Substitutions in a helical minibinder for GrpE

A phenylalanine stood out in the binding site on GrpE from Acidobacteriota, its ring set among hydrophobic helical residues and covered by side chains of the starting minibinder. All structures and outcomes described here were predicted by computation, and none was checked by experiment.

Target sequence: MRRKSWDEITVNEEQNKEQNVEPSRETAAAVADEPQAEAIVPVEASNASEELERVKAERDALADRVARLQAEFENARKREARERNDFREFAVAGAVDQFLPVLDNFQLALKSTGSAEQLRTGVELIVKQMEEVLRSLNVQPVETVGTVFDPRVHEALEMVERPDLPDHQVFEEVRRGYKIKERLLRPALVRVVDNPQQKEA

Starting binder sequence: DDDDDEIDDIIARAINYLIEVAVLLLGLIFAKFFLDDPDLSPEQRRELRRKIRETRRALREWRRRFARFLREVDDD

In silico complex, binder last:
Amino acid sequence: MRRKSWDEITVNEEQNKEQNVEPSRETAAAVADEPQAEAIVPVEASNASEELERVKAERDALADRVARLQAEFENARKREARERNDFREFAVAGAVDQFLPVLDNFQLALKSTGSAEQLRTGVELIVKQMEEVLRSLNVQPVETVGTVFDPRVHEALEMVERPDLPDHQVFEEVRRGYKIKERLLRPALVRVVDNPQQKEA
Amino acid sequence: DDDDDEIDDIIARAINYLIEVAVLLLGLIFAKFFLDDPDLSPEQRRELRRKIRETRRALREWRRRFARFLREVDDD
Repeated sequence: MRRKSWDEITVNEEQNKEQNVEPSRETAAAVADEPQAEAIVPVEASNASEELERVKAERDALADRVARLQAEFENARKREARERNDFREFAVAGAVDQFLPVLDNFQLALKSTGSAEQLRTGVELIVKQMEEVLRSLNVQPVETVGTVFDPRVHEALEMVERPDLPDHQVFEEVRRGYKIKERLLRPALVRVVDNPQQKEA
Repeated sequence: DDDDDEIDDIIARAINYLIEVAVLLLGLIFAKFFLDDPDLSPEQRRELRRKIRETRRALREWRRRFARFLREVDDD
């Protein structure tokens, strides 16, 4: 331990306590009854015994307070852990709930038959519905065409020679990427300009 | 804070699972619709049936992975 332990203090108190002679005779009843001659206890020994008992009482009170604080801290930690788990479950359920109408519409489309026009219209509606759900969940598309290739958010499918465009510019989005706040959900799949003649002279 | 980052990660993973299943279902819709085309060649028909089988297998695996993910969210 970095400091003296309460156990050392306790041991010392026990040694001092062993030297204390308790006048435990209850025949000190002065009535039937011994006179105060029973109270002949050396003043110095009595003071040392009182100080020892006071220190022990303080040590025990502090130990009890430490034990209570430790229990309270542990209970607070356990409650906080349960609350975090409940919040995680609630957040996941919220995201799922917003997607359920989209999944329902997919299932209806799988059971349906119709013309190519009806299919295209139905898929466009489902795509719009999906985009609205993603937006409500703070999911945004990754910016692609016209930006500089950024491996943090882009994945290059291929490099294509385009002497008419800036080197390392994204010129085509093959697959859309998404992010939520600062977290990447998936990178955008892109084609990137290879124009080595544009290098700084 | 680490706890907020963990919650954001769990939410992001859930959204990714939901996007994945939507993409798989869309692919299944297209494959089933085109399979009904009377002008389809036998070779194109075999390719579409293969795509349907692959997509159905991916959906079964997706269900297992998503169920496991949901249990992991509950267990902590």

That residue was the target's Phe106, and the binder's Ala22, Leu25, Leu26 and Ile29 rested on it. The binder's first helix supplied most of the interface, running from the target's Phe87 and Arg88 to its Leu119 and passing strand residues such as Arg183 and Leu185. Each mutant was built on the reference, meaning the best design so far, and compared with it. Substitutions always refer to the binder.

The first mutant had aspartate in place of Ile15 and tryptophan in place of Leu26, and it came out behind in the prediction. Ile15 had packed against the target's Leu137 and Val139, and Leu26 against Phe106 and Val123. The mutant could not be placed reliably on the target, so its contacts were unknown. Burying a carboxylate is costly, and tryptophan needs more room than leucine, so either could have been responsible.

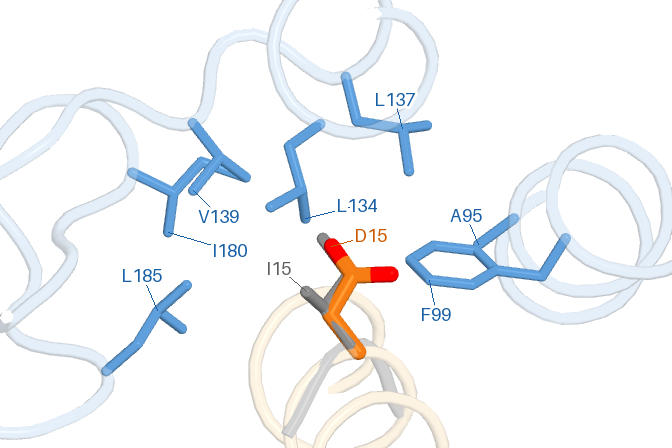
Aspartate in place of Ile15, overlaid on the reference pose near the target's Leu137 and Val139, with the old side chain gray, the new one orange and target residues blue. These views use one predicted model apiece and draw its polar contacts as dashes; the text goes by what most predictions agree on, which may be fewer bonds.

Tyrosine in place of Ile15, with arginine in place of Ala22, came out behind as well, again with an uncertain pose. Ala22 had set a lone methyl group against the target's Phe106, where a long, charged arginine may not have fitted. Tyrosine may likewise have been ill-shaped for the space beside Leu137 and Val139.

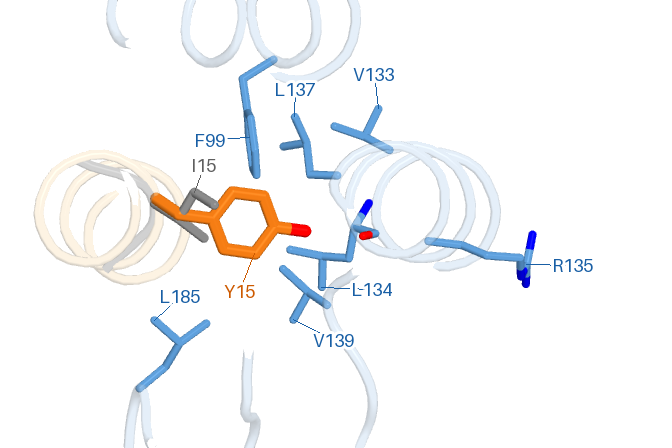
Tyrosine in place of Ile15, overlaid on the reference pose near the target's Phe99, Leu137 and Val139.

With valine in place of Ile10 and lysine in place of Leu18, the mutant fell behind in the prediction. Ile10 had lain against the target's Arg88, and Leu18 against Val96 and Phe99. No dependable pose emerged, but valine offered less surface, and lysine brought a charge to a patch with no evident partner for it.

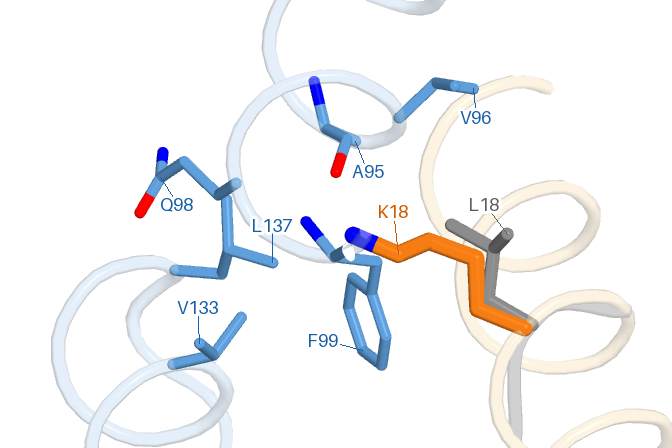
Lysine in place of Leu18, overlaid on the reference pose near the target's Val96 and Phe99.

The prediction put leucine in place of Phe30, together with alanine in place of Phe66, behind the reference. Phe30 had packed on the target's Val123, while Phe66, in the binder's second helix, only grazed Val96. The mutant's position was unresolved. Removing both rings may have cost packing at the interface or within the binder itself.

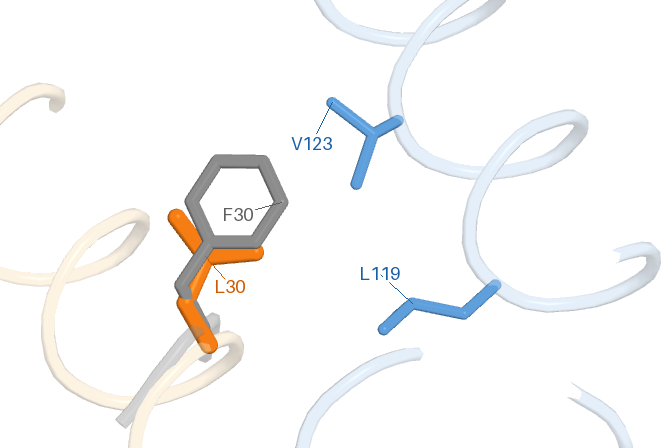
Leucine in place of Phe30, with the target's Leu119 and Val123.

A mutant with valine in place of both Ala12 and Asn16 came out behind. Ala12 had sat against the target's Arg183, and Asn16 had packed on Leu185 and hydrogen-bonded to its backbone. Although the new pose was unclear, a valine side chain cannot make that bond. Valine also favors helices less than alanine does and may have crowded position 12.

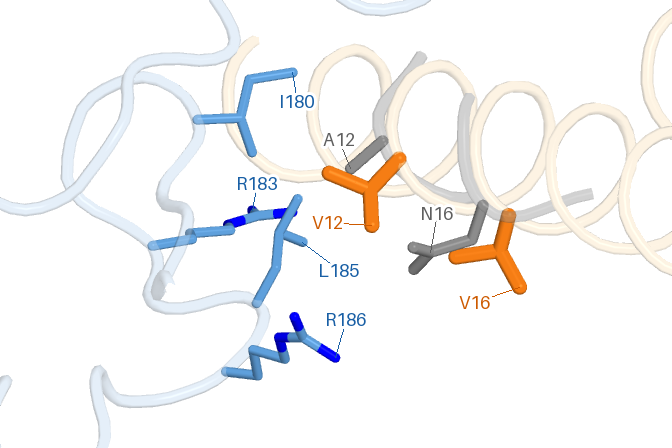
Valine in place of Ala12 and Asn16, with the target's Arg183, Leu185 and Arg186.

Asparagine in place of Asp2 and glutamate in place of Ala12 left the design behind in the prediction, without a trustworthy pose. Asp2 had made no lasting contact, so suspicion fell on position 12. Glutamate might seem a natural partner for the target's Arg183, but there may have been room only for something as small as alanine.

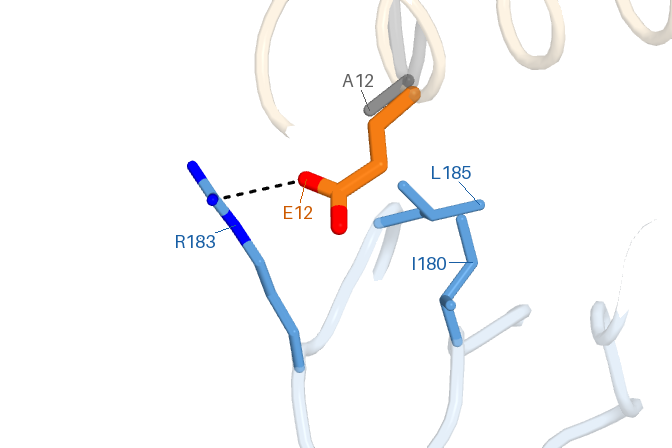
Glutamate in place of Ala12, with the target's Ile180, Arg183 and Leu185.

Alanine in place of Asp9, combined with glutamate in place of Ala12, also came out behind. Asp9 had packed against the target's Arg183 and formed a salt bridge with it. This mutant moved the negative charge one helical turn along, and with no reliable pose there was no sign that glutamate could take over the pairing.

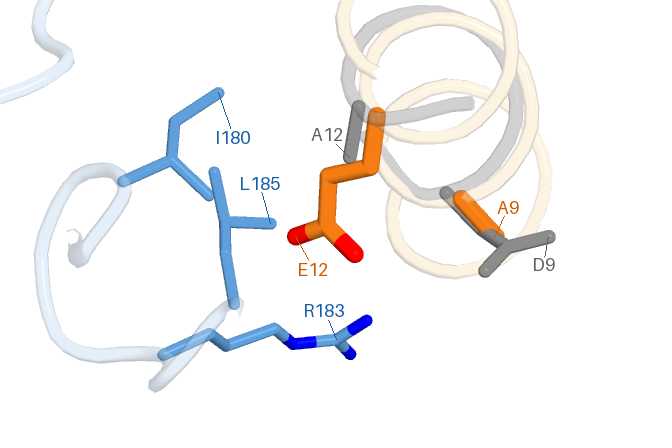
Glutamate in place of Ala12 and alanine in place of Asp9, with the target's Ile180, Arg183 and Leu185.

When threonine in place of Asp9 accompanied glutamate in place of Ala12, the mutant came out behind, its placement again doubtful. Threonine is polar but cannot form a salt bridge to the target's Arg183. The mutants carrying Glu12 had trailed with or without Asp9, which pointed toward crowding at position 12 and left the value of Asp9 unsettled.

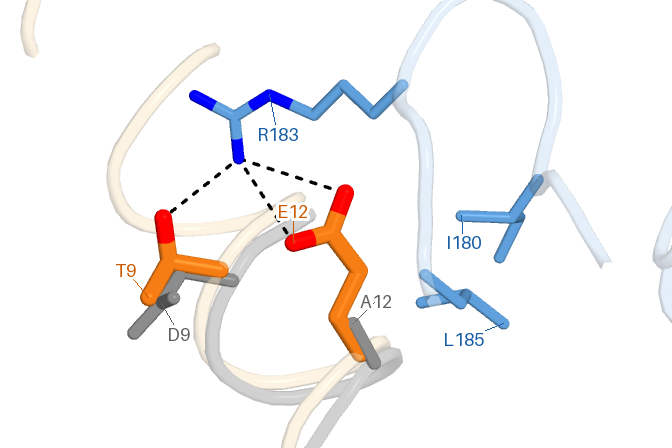
Glutamate in place of Ala12 and threonine in place of Asp9, with the target's Ile180, Arg183 and Leu185.

The mutant with leucine in place of Ile15 and phenylalanine in place of Leu28 came out behind in the prediction. Both kept hydrophobic character, at position 15 facing the target's Leu137 and Val139 and at position 28 facing Leu110, yet no convincing pose was found. The old contacts did not explain this. Position 15 may have needed the particular shape of isoleucine, though it was never changed alone.

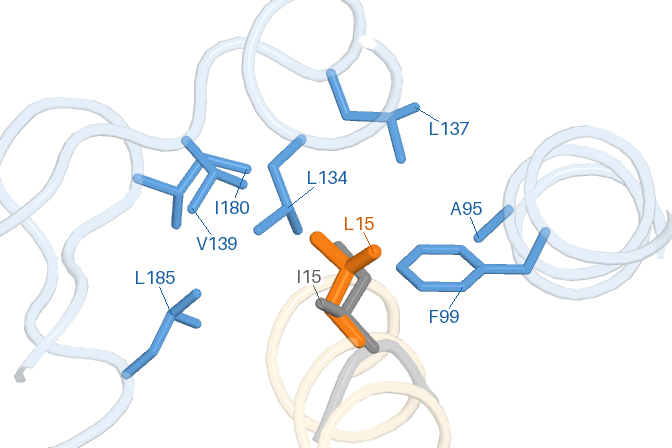
Leucine in place of Ile15, with the target's Phe99, Leu137, Val139 and Leu185.

Tyrosine in place of Glu6, along with valine in place of Leu18, put the design behind. Tyrosine removed the charge that had formed a salt bridge with the target's Arg88, and valine may have been too short to reach Val96 and Phe99 as leucine had. The pose was too uncertain to confirm either effect.

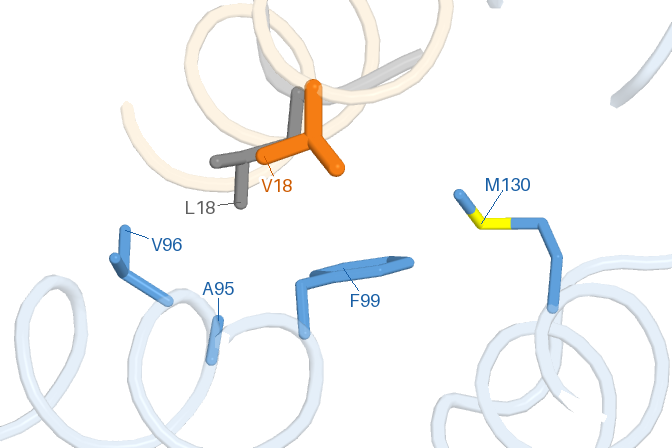
Valine in place of Leu18, with the target's Val96 and Phe99.

For aspartate in place of Glu6 and arginine in place of Leu18, the prediction was again that the mutant came out behind, with no settled pose. Aspartate kept the charge but had less reach toward the target's Arg88. Arginine, like lysine, probably suited the nonpolar surface of Val96 and Phe99 poorly.

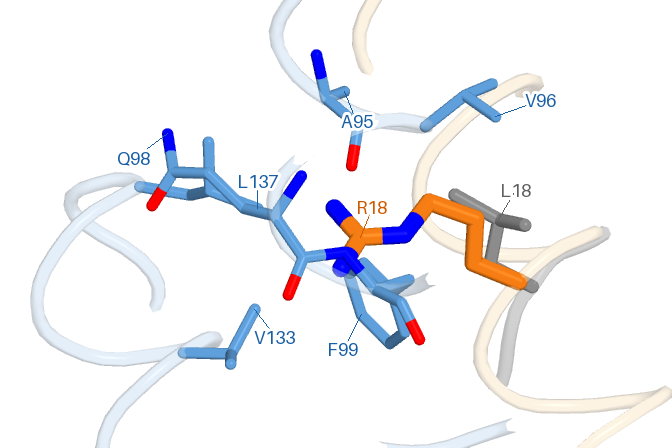
Arginine in place of Leu18, overlaid on the reference pose near the target's Val96 and Phe99.

With phenylalanine in place of Leu18 and leucine in place of Val21, the mutant came out ahead in the prediction. Phe18 kept the contacts with the target's Val96 and Phe99, and Leu21 packed against Leu103, which valine had only brushed. Elsewhere, the binder's Asp74 lost a backbone hydrogen bond to Asn85. The larger side chains plausibly filled the interface better, though their contributions could not be separated. A need for nonpolar bulk at position 18 would also fit the lysine, valine and arginine results. This mutant became the reference.

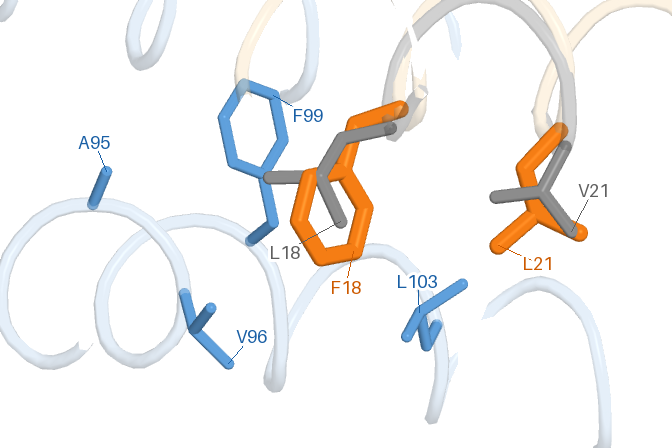
Phenylalanine in place of Leu18 and leucine in place of Val21, with the target's Val96, Phe99 and Leu103.

Valine in place of Ile7 and glutamate in place of Val23 moved the design ahead in the prediction. Val7 still packed on the target's Phe87 but gave up the contact with Arg88. Val23 had had no stable partner, whereas Glu23 formed a salt bridge with Arg186, and the binder's Phe18 now also reached Leu103. The new charge pair was a likely contributor, although it was not tested alone. Both substitutions were carried forward.

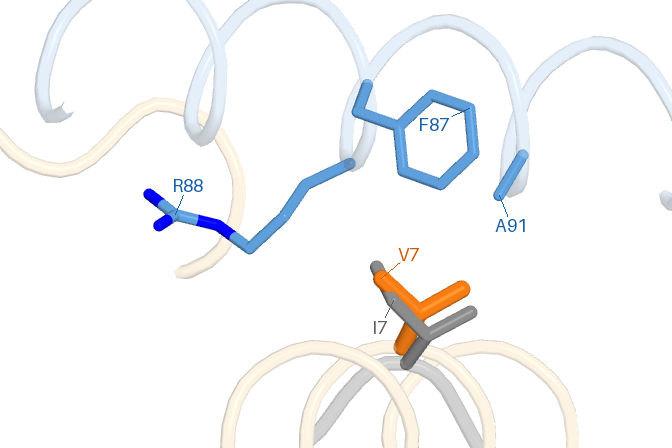
Valine in place of Ile7, with the target's Phe87, Arg88 and Ala91.

A mutant carrying valine in place of Ala14 and alanine in place of Asp74 came out ahead of that reference. Ala14 had made no consistent contact, but Val14 packed against the target's Val92 and Ala95. Asp74 had pressed against Glu89, holding two negative charges close together, while Ala74 only skimmed Asn85 and Glu89. Added packing, relief of repulsion or both could explain the gain. This mutant became the new reference.

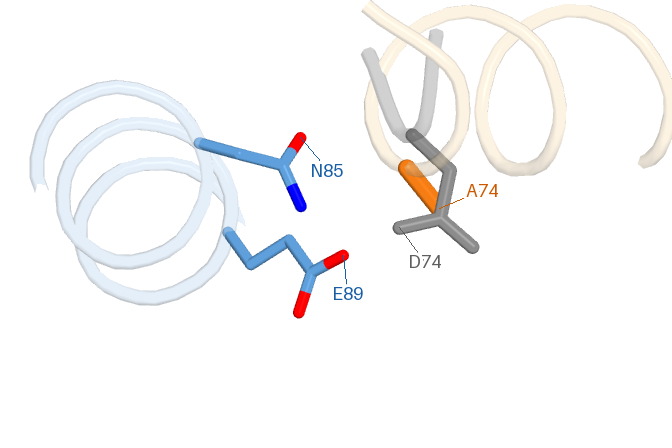
Alanine in place of Asp74, with the target's Asn85 and Glu89.

Glycine in place of Asp1, with histidine in place of Phe33, came out about level in the prediction. Neither residue at position 1 engaged the target steadily. Phe33 had covered the target's Ser115, Ala116 and Leu119, and His33 retained only Leu119, suggesting that this end of the interface tolerated a smaller, more polar ring. The reference was kept.

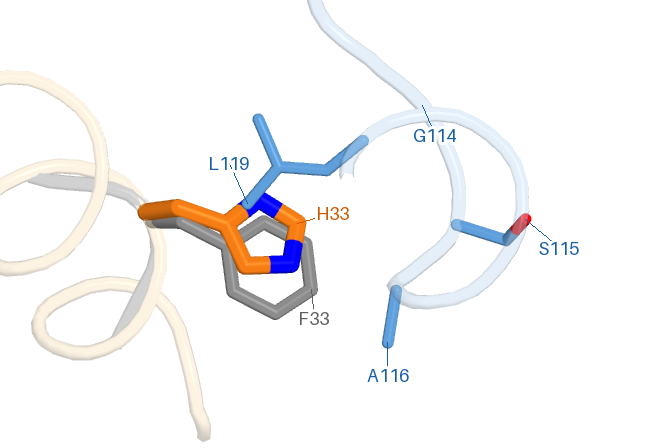
Histidine in place of Phe33, with the target's Ser115, Ala116 and Leu119.

The prediction left methionine in place of Ile19, paired with asparagine in place of Asp76, roughly even with the reference. Met19 kept isoleucine's contacts with the target's Leu134 and Tyr178 and added Leu185. Asn76 hydrogen-bonded to Arg88, which aspartate had scarcely touched, but the binder's Ala22 lost its contact with Met130. Gains and losses may have cancelled, and neither substitution was retained.

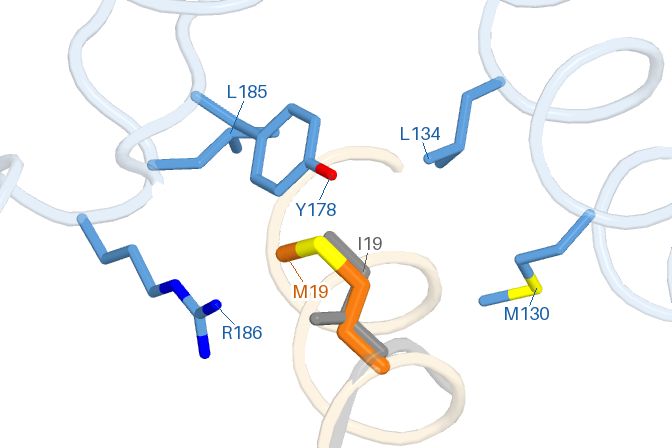
Methionine in place of Ile19, with the target's Met130, Leu134, Tyr178 and Leu185.

The best design overall therefore carried Val7, Val14, Phe18, Leu21, Glu23 and Ala74. It came out far ahead of the starting binder in the prediction, and its interface was modelled with confidence.

Final binder sequence: DDDDDEVDDIIARVINYFIELAELLLGLIFAKFFLDDPDLSPEQRRELRRKIRETRRALREWRRRFARFLREVADD

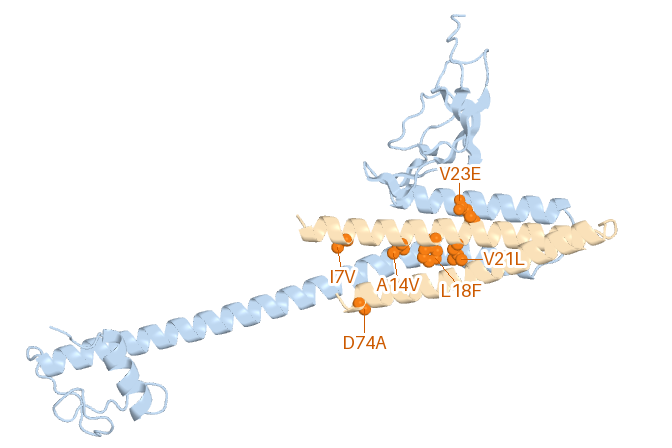
The final complex, with the target pale blue, the binder pale orange and side chains that differ from the start shown as orange spheres.

Taken together, the predictions favored a helix with a long hydrophobic face. At its center were the binder's Val14 against the target's Val92 and Ala95, Ile15 against Phe99, Leu137, Val139 and Leu185, a large nonpolar residue at 18 against Val96 and Phe99, and Leu21 against Leu103. Isoleucine or methionine served at 19, beside Leu134 and Tyr178. The binder's small Ala22 and its Leu25, Leu26 and Ile29 covered the target's Phe106, with Leu28 on Leu110 and Phe30 on Leu119 and Val123.

Around this face, the favored design paired acidic binder residues with target arginines: Asp3 with Arg84, Glu6 with Arg88, Asp9 with Arg183 and Glu23 with Arg186. It also kept Asn16 for the hydrogen bond to the backbone of the target's Leu185. The predictions argued against charges at binder positions 15, 18 and 22, replacing Ile15, shrinking residue 18, enlarging Ala12 and leaving an acid beside the target's Glu89. Because the substitutions came in pairs, each of these preferences remained an inference.